The target is a nuclear transport factor 2 family protein from Oceanospirillales.

Target sequence: MTSIENAVNNLQVLCRAGNVDKLQAECFTPQAMICGEGAPGIASGEATIREVLGYVLEATPNLSISITQAQEITPSVVSTWLQWSCPSDEGPIEFRSLAVWKKVDETWKIVSDMYGLGRF

Starting nanobody, numbered sequentially along the chain: DVQLVESGGGLVQAGGSLGLSCAASGTILRTIAKGWYRQAPGKQREMVATSTGRGRINYADSAKGRFTISRDNAKNTVYLQMNSLKPEDTAVYYCNYLALVSLFQPEDYWGQGTQVTVSS

Nothing here comes from a binding experiment; every structure and every effect is a prediction.

## Variant 1: Phe104→Met

Phe104, in the binder's CDR3, rests against target residues Gly36, Ala39, Pro40, Ala43 and Val52. With methionine here, predicted affinity is essentially unchanged, so the starting design remains the incumbent, the best design so far.

Met104 covers much the same target patch, dropping Pro40 and adding Ile34 and Cys35. Its CDR3 neighbours gain contacts while binder Ile32 and Thr52 lose some, which looks like an even trade.

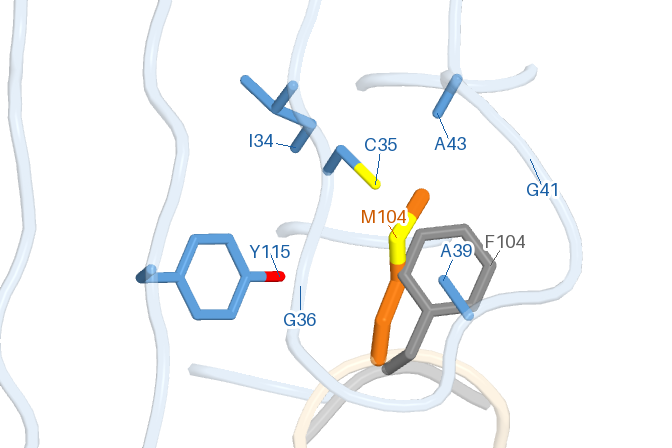
Phe104→Met near target Ile34, Cys35, Gly36 and Ala39, with the old side chain in gray, the new one in orange and the target's residues in blue. These views use one predicted model apiece and draw its polar contacts as dashes; a bond that most other predictions lack is treated as absent in the text.

## Variant 2: Ile32→Val

In CDR1, Ile32 touches the target helix at Tyr55, Glu58 and Ala59. The valine variant is a better predicted binder and becomes the incumbent.

Val32 keeps Tyr55 and Glu58 but no longer reaches Ala59. No new contact explains the gain. Valine is still hydrophobic and β-branched but one carbon smaller, so it may fit more comfortably against the helix.

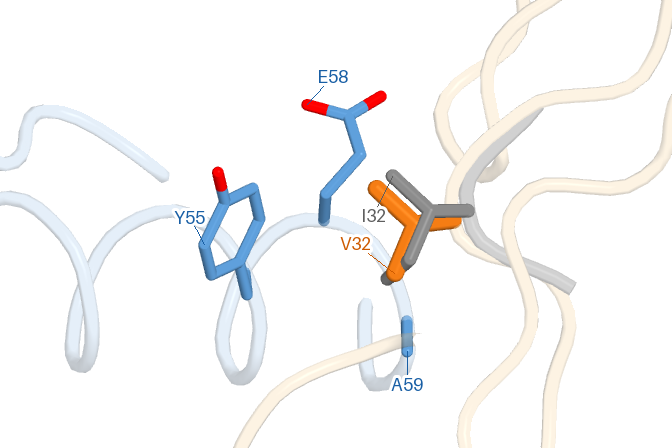
Ile32→Val beside target Tyr55, Glu58 and Ala59.

## Variant 3: Leu98→Thr

Leu98, near the start of CDR3, only grazes target Tyr55. Threonine lowers predicted affinity, and leucine stays.

Thr98 has no persistent contact with the target, and the backbone hydrogen bond from binder Gly53 to target Glu58 disappears. Leucine's bulk may help support the binding loops even though it contributes little direct contact.

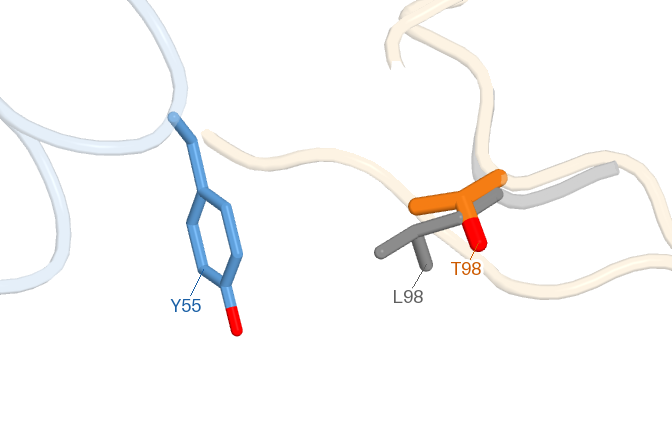
Leu98→Thr with target Tyr55.

## Variant 4: Phe104→Trp

In the Val32 incumbent, binder Phe104 lies against target Ala39 and Pro40. Enlarging it to tryptophan gives a variant predicted to bind about equally well, and the substitution is not kept.

The indole also reaches target Ile34, Cys35, Gly36, Ala43 and Val52, and binder Gln105 gains a hydrogen bond to target Glu51. This patch seems to accept various hydrophobic side chains without rewarding broader coverage.

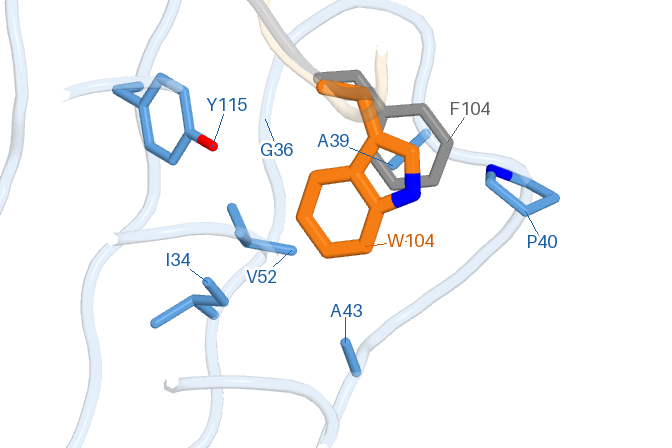
Phe104→Trp among target Ile34, Ala39, Pro40, Ala43 and Val52.

## Variant 5: Leu103→Thr

Leu103 in CDR3 contacts target Phe95, Tyr115 and Leu117, and its backbone hydrogen-bonds to Tyr115. Threonine is predicted to stabilize the complex, making Ile32→Val + Leu103→Thr the incumbent.

Thr103 sits somewhere else, against target Glu37 and Gly38. Binder Phe104 leaves Ala39 and Pro40 for target Val56, Ile93, Phe95 and Tyr115, and forms a backbone-to-backbone hydrogen bond with Glu37. Binder Arg30 also gains a salt bridge to target Glu90. A plausible reading is that the smaller, more polar residue vacates the hydrophobic site and lets its neighbour occupy it.

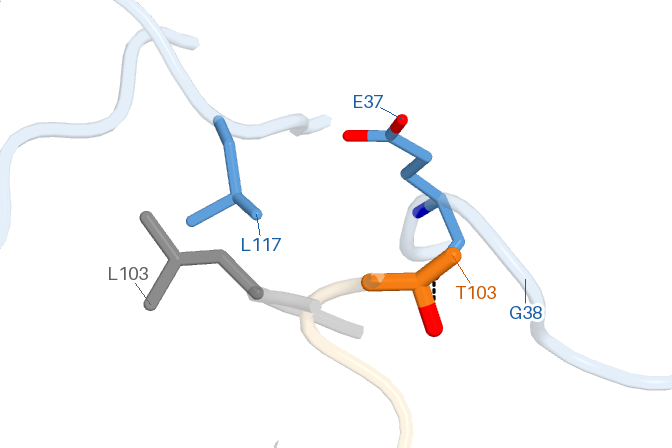
Leu103→Thr near target Glu37, Gly38 and Leu117, with the old binder overlaid on the new pose.

## Variant 6: Arg54→Thr

Arg54 in CDR2 hydrogen-bonds to the target backbone at Cys15, Arg16 and Leu57. It also lies against target Gly18, Leu57, Glu58 and Pro61, and its own backbone bonds to Glu58. The threonine variant is predicted to bind far worse and is dropped.

No reliable binding mode emerges, so there are no new contacts to interpret. Arginine's guanidinium suits the exposed carbonyls near helix ends, and threonine is probably too short to reach them.

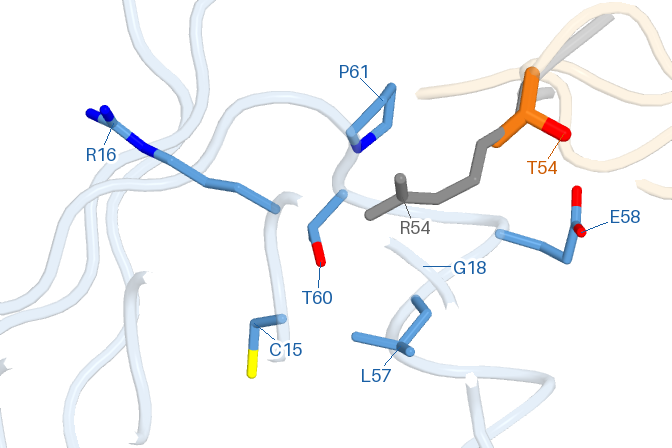
Arg54→Thr with target Cys15, Arg16, Leu57, Glu58 and Pro61.

## Variant 7: Phe104→Tyr

Binder Phe104 now sits among target Val56, Ile93, Phe95 and Tyr115, with its backbone bonded to Glu37. Adding a hydroxyl makes predicted affinity much lower, so the incumbent stands.

Tyr104 ends up back at target Ala39 and Pro40, and binder Val32, Thr52 and Gly53 all lose contacts with the target helix. The hydrophobic site probably cannot house the hydroxyl, for lack of either room or a hydrogen-bond partner.

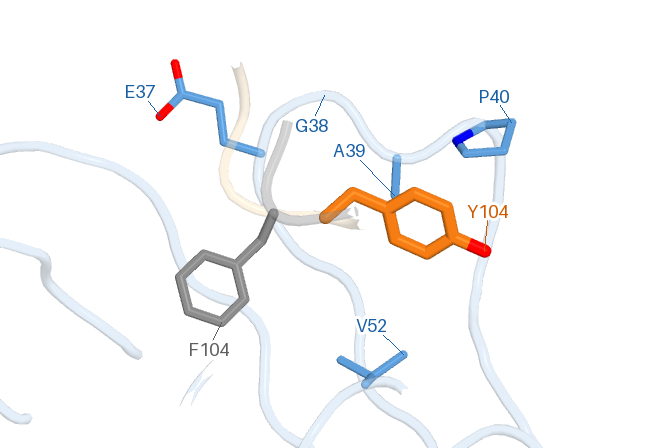
Phe104→Tyr near target Glu37, Ala39 and Pro40, with the old binder superimposed on the new pose.

## Variant 8: Gly53→Ser

Gly53 in CDR2 makes a backbone hydrogen bond to target Glu58. Serine is predicted to destabilize the complex severely, and glycine is retained.

Ser53 keeps that bond and adds contact with Glu58, while binder Gln105 loses touch with target Gly38. These changes hardly explain so large a penalty. The loop may need a backbone shape or a close approach that glycine allows more easily.

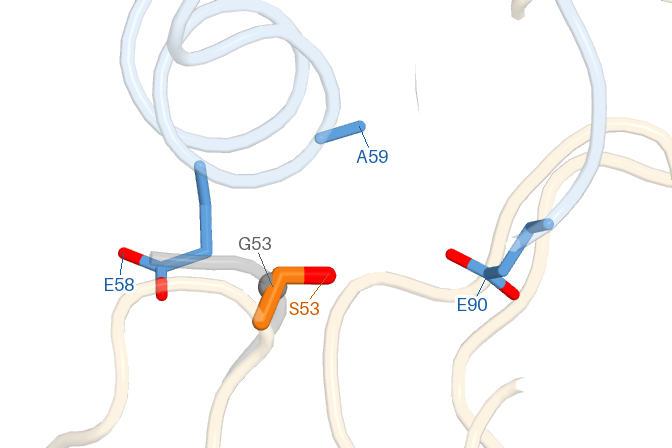
Gly53→Ser next to target Glu58, Ala59 and Glu90.

## Variant 9: Arg30→Ser

Arg30 in CDR1 hydrogen-bonds to the target backbone at Ala59, Cys86 and Gly91, lies along Ala59, Glu90 and Ile93, and forms a salt bridge with Glu90. With serine, the nanobody is a far poorer predicted binder, so arginine stays.

The variant cannot be placed on the target with confidence. Arginine links the end of a target helix to the region around Glu90, a span that serine presumably cannot cover.

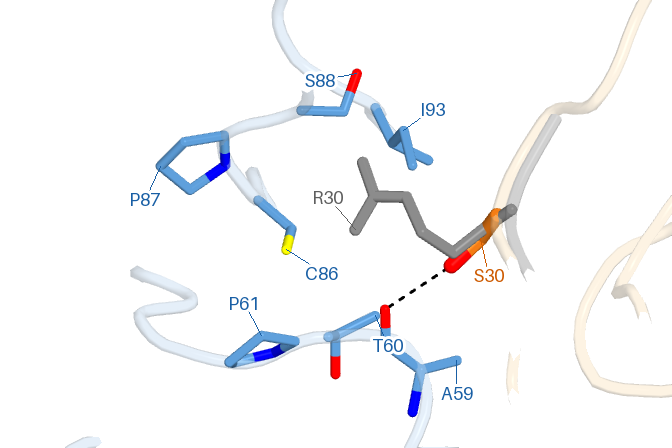
Arg30→Ser with target Ala59, Cys86, Ser88 and Ile93.

## Variant 10: Arg30→Glu

This substitution reverses the charge of binder Arg30, the partner of target Glu90 and of the backbone at Ala59, Cys86 and Gly91. Predicted affinity is far lower, and the incumbent is unchanged.

Again there is no dependable model of the complex. Glutamate has more reach than serine, but it cannot donate hydrogen bonds to carbonyls and would probably be repelled by the acidic target loop.

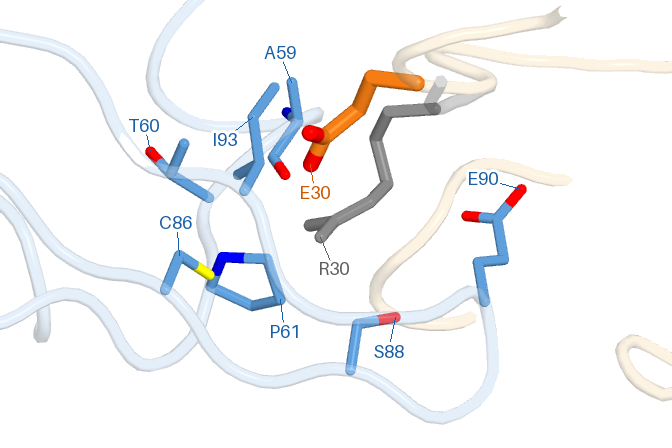
Arg30→Glu overlaid on the earlier design's pose, near target Ala59, Cys86, Glu90 and Ile93.

## Variant 11: Pro106→Ile

Pro106 in CDR3 leans on target Tyr55. The isoleucine variant is predicted to bind worse and is set aside.

Ile106 still touches Tyr55, and binder Leu29, Leu100 and Ser102 pick up contacts. However, binder Arg30 loses its salt bridge, Gly53 its bond to target Glu58, and Arg54 its packing against target Leu57. Proline's rigidity may hold CDR3 in a shape that lets the other loops seat well.

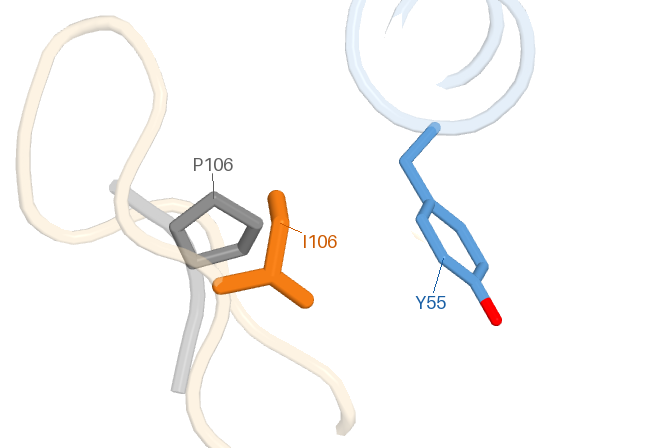
Pro106→Ile beside target Tyr55.

## Variant 12: Arg30→Thr

Here threonine replaces binder Arg30, which bonds to the target backbone and runs alongside Ala59, Glu90 and Ile93. The substitution is predicted to destabilize the complex greatly and is not carried forward.

The binding geometry is left uncertain. Threonine's extra methyl group relative to serine apparently does nothing to replace a long, positively charged hydrogen-bond donor.

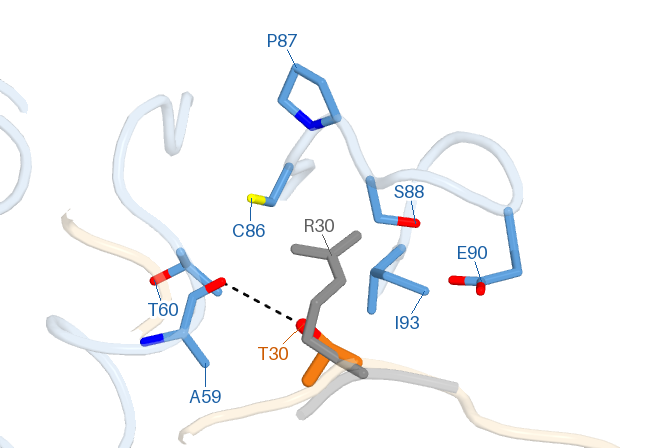
Arg30→Thr among target Ala59, Cys86, Glu90 and Ile93.

## Variant 13: Val32→Asn

Val32 in CDR1 nestles against target Tyr55 and Glu58. Asparagine makes a much poorer predicted binder, so valine remains.

No convincing bound arrangement is found. The two residues are similar in size, which suggests that polarity or shape is the problem: an amide is costly to bury without hydrogen-bond partners.

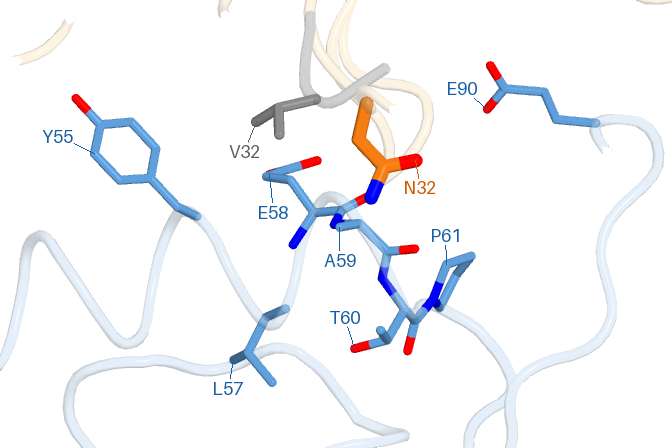
Val32→Asn placed on the earlier design's pose, near target Tyr55, Glu58 and Ala59.

## Variant 14: Phe104→Met

The substitution from variant 1 returns, now in a binder carrying Val32 and Thr103, where Phe104 contacts target Val56, Ile93, Phe95 and Tyr115. Predicted affinity is higher, and Met104 joins the incumbent.

Met104 keeps the backbone bond to target Glu37 and fits against Glu37, Phe95, Tyr115, Gly116 and Leu117. Binder Gln105 adds its own backbone-to-backbone bond with Glu37. A flexible hydrophobic chain may settle here in a way that lets the two backbones pair more fully. The same substitution probably made no difference earlier because position 104 then faced another patch.

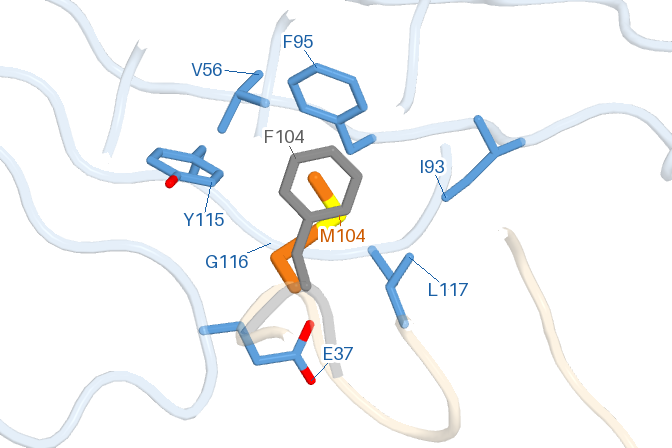
Phe104→Met with target Glu37, Phe95, Tyr115, Gly116 and Leu117.

## Variant 15: Val32→Gly

Glycine removes the side chain with which binder Val32 touches target Tyr55 and Glu58. This variant is predicted to bind far worse, and the incumbent holds.

Its position on the target is unresolved. Glycine likely leaves a gap against the helix and loosens CDR1, so the benefit of trimming isoleucine to valine does not extend to removing the side chain.

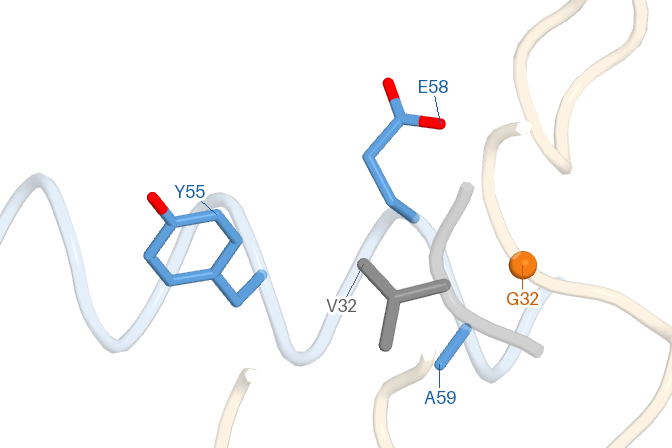
Val32→Gly near target Tyr55, Glu58 and Ala59.

## Variant 16: Ser102→Pro

Ser102 in CDR3 makes only glancing contact with target Glu37 and Leu117. Proline brings a large drop in predicted affinity, and serine is kept.

Pro102 just brushes Leu117. Binder Thr103 loses its hydrogen bond to the backbone of target Glu37, and binder Met104 its packing against target Glu37 and Gly116. Proline's restricted backbone probably pulls these neighbours out of position.

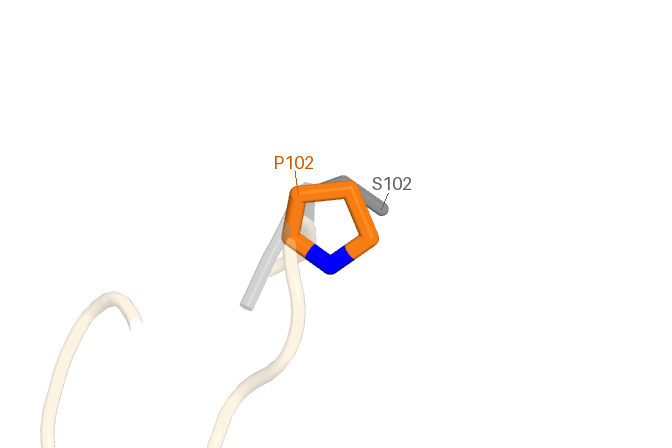
Ser102→Pro, with no target residue close enough to be drawn.

## Variant 17: Thr31→Tyr

Thr31 in CDR1 hydrogen-bonds to target Glu90 through both its backbone and its side chain. The tyrosine variant is a comparable predicted binder and does not replace the incumbent.

Tyr31 gives up those bonds and only skims target Glu58 and Ala59. Binder Arg30 loses its packing against Glu90, while binder Leu100 gains contact with Ala59. The threonine's bonds may be worth little because water competes for them, or the new contact may compensate.

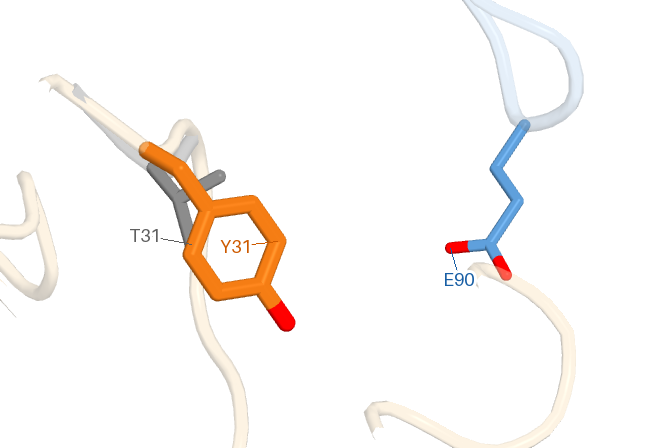
Thr31→Tyr with target Glu90.

## Variant 18: Arg54→Tyr

Binder Arg54 still bonds to the target backbone at Cys15, Arg16 and Leu57 and lies over Leu57, Glu58 and Pro61. With tyrosine, predicted affinity is much lower, so arginine is retained.

The modelled complex is too uncertain to yield contacts. Bulk alone seems insufficient, since a rigid ring with one hydroxyl cannot bridge several carbonyls as guanidinium can.

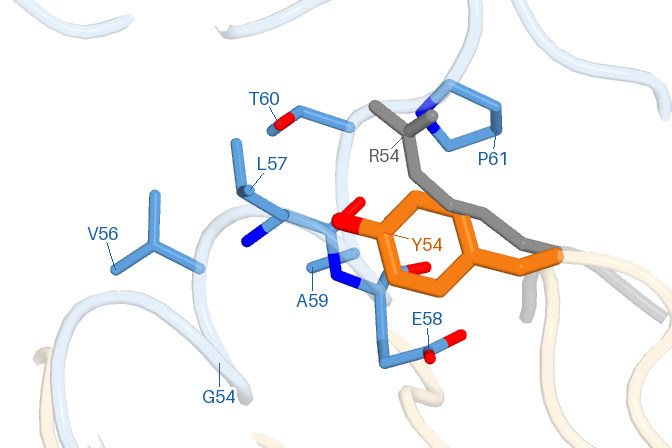
Arg54→Tyr superimposed on the earlier design's pose, near target Leu57, Glu58 and Pro61.

## Variant 19: Arg54→Asn

Asparagine puts a neutral amide in place of binder Arg54, which links the backbone of target Cys15, Arg16 and Leu57. The result is a far poorer predicted binder, and the incumbent stays.

No trustworthy placement results here either. Asparagine can donate hydrogen bonds, but it probably lacks the reach and positive charge that suit this site.

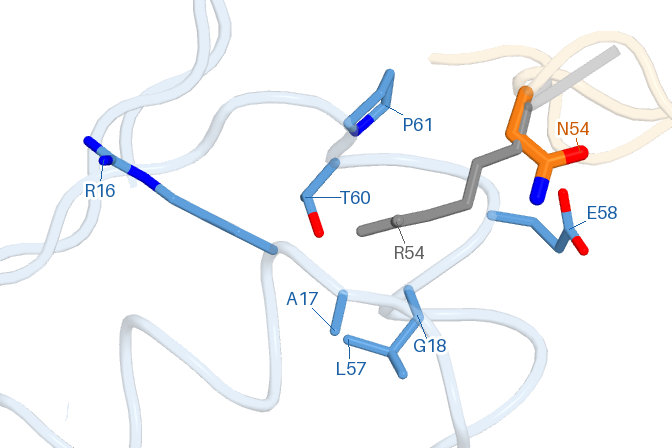
Arg54→Asn beside target Arg16, Gly18, Leu57, Glu58 and Pro61.

## The resulting design and what the target wants

The best design overall is Ile32→Val + Leu103→Thr + Phe104→Met, which is predicted to bind far better than the starting nanobody and has a confidently modelled interface.

Final sequence: DVQLVESGGGLVQAGGSLGLSCAASGTILRTVAKGWYRQAPGKQREMVATSTGRGRINYADSAKGRFTISRDNAKNTVYLQMNSLKPEDTAVYYCNYLALVSTMQPEDYWGQGTQVTVSS

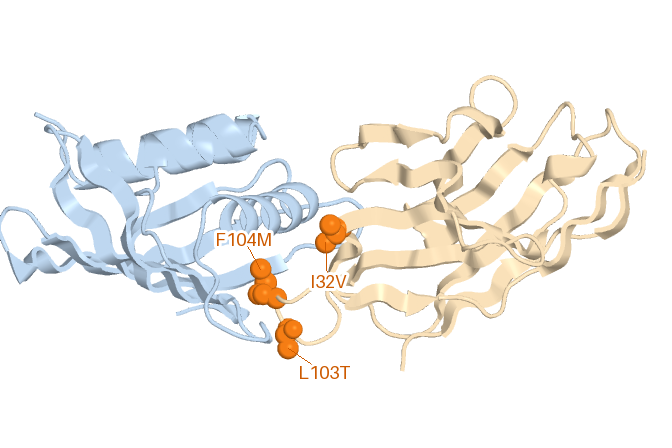
The whole final complex, with the target in pale blue, the binder in pale orange and the side chains that differ from the start as orange spheres.

Above all, the predictions favor arginine at binder positions 30 and 54. Both reach target backbone groups, Arg30 at Ala59, Cys86 and Gly91, and Arg54 at Cys15, Arg16 and Leu57. Every replacement tried sharply lowers predicted affinity. Along the target helix bearing Tyr55 and Glu58, the preferred binder residues are a compact hydrophobic valine at 32, glycine at 53 and proline at 106. Position 31 is more forgiving, at least of tyrosine.

In CDR3, the predictions favor a small polar threonine at 103 beside target Glu37 and Gly38, and a flexible hydrophobic methionine at 104 against target Phe95, Tyr115 and Leu117. The backbones of binder Met104 and Gln105 then pair with that of Glu37. Methionine's advantage appears only after the loop has shifted, so a neutral substitution can be worth retesting once its surroundings change.

The binder substitutions to avoid, on these predictions, are asparagine or glycine at 32, serine at 53, proline at 102, and tyrosine at 104 alongside Thr103, with smaller penalties for threonine at 98 and isoleucine at 106. Residues that scarcely meet the target can still matter, and extra contacts alone do not ensure higher predicted affinity.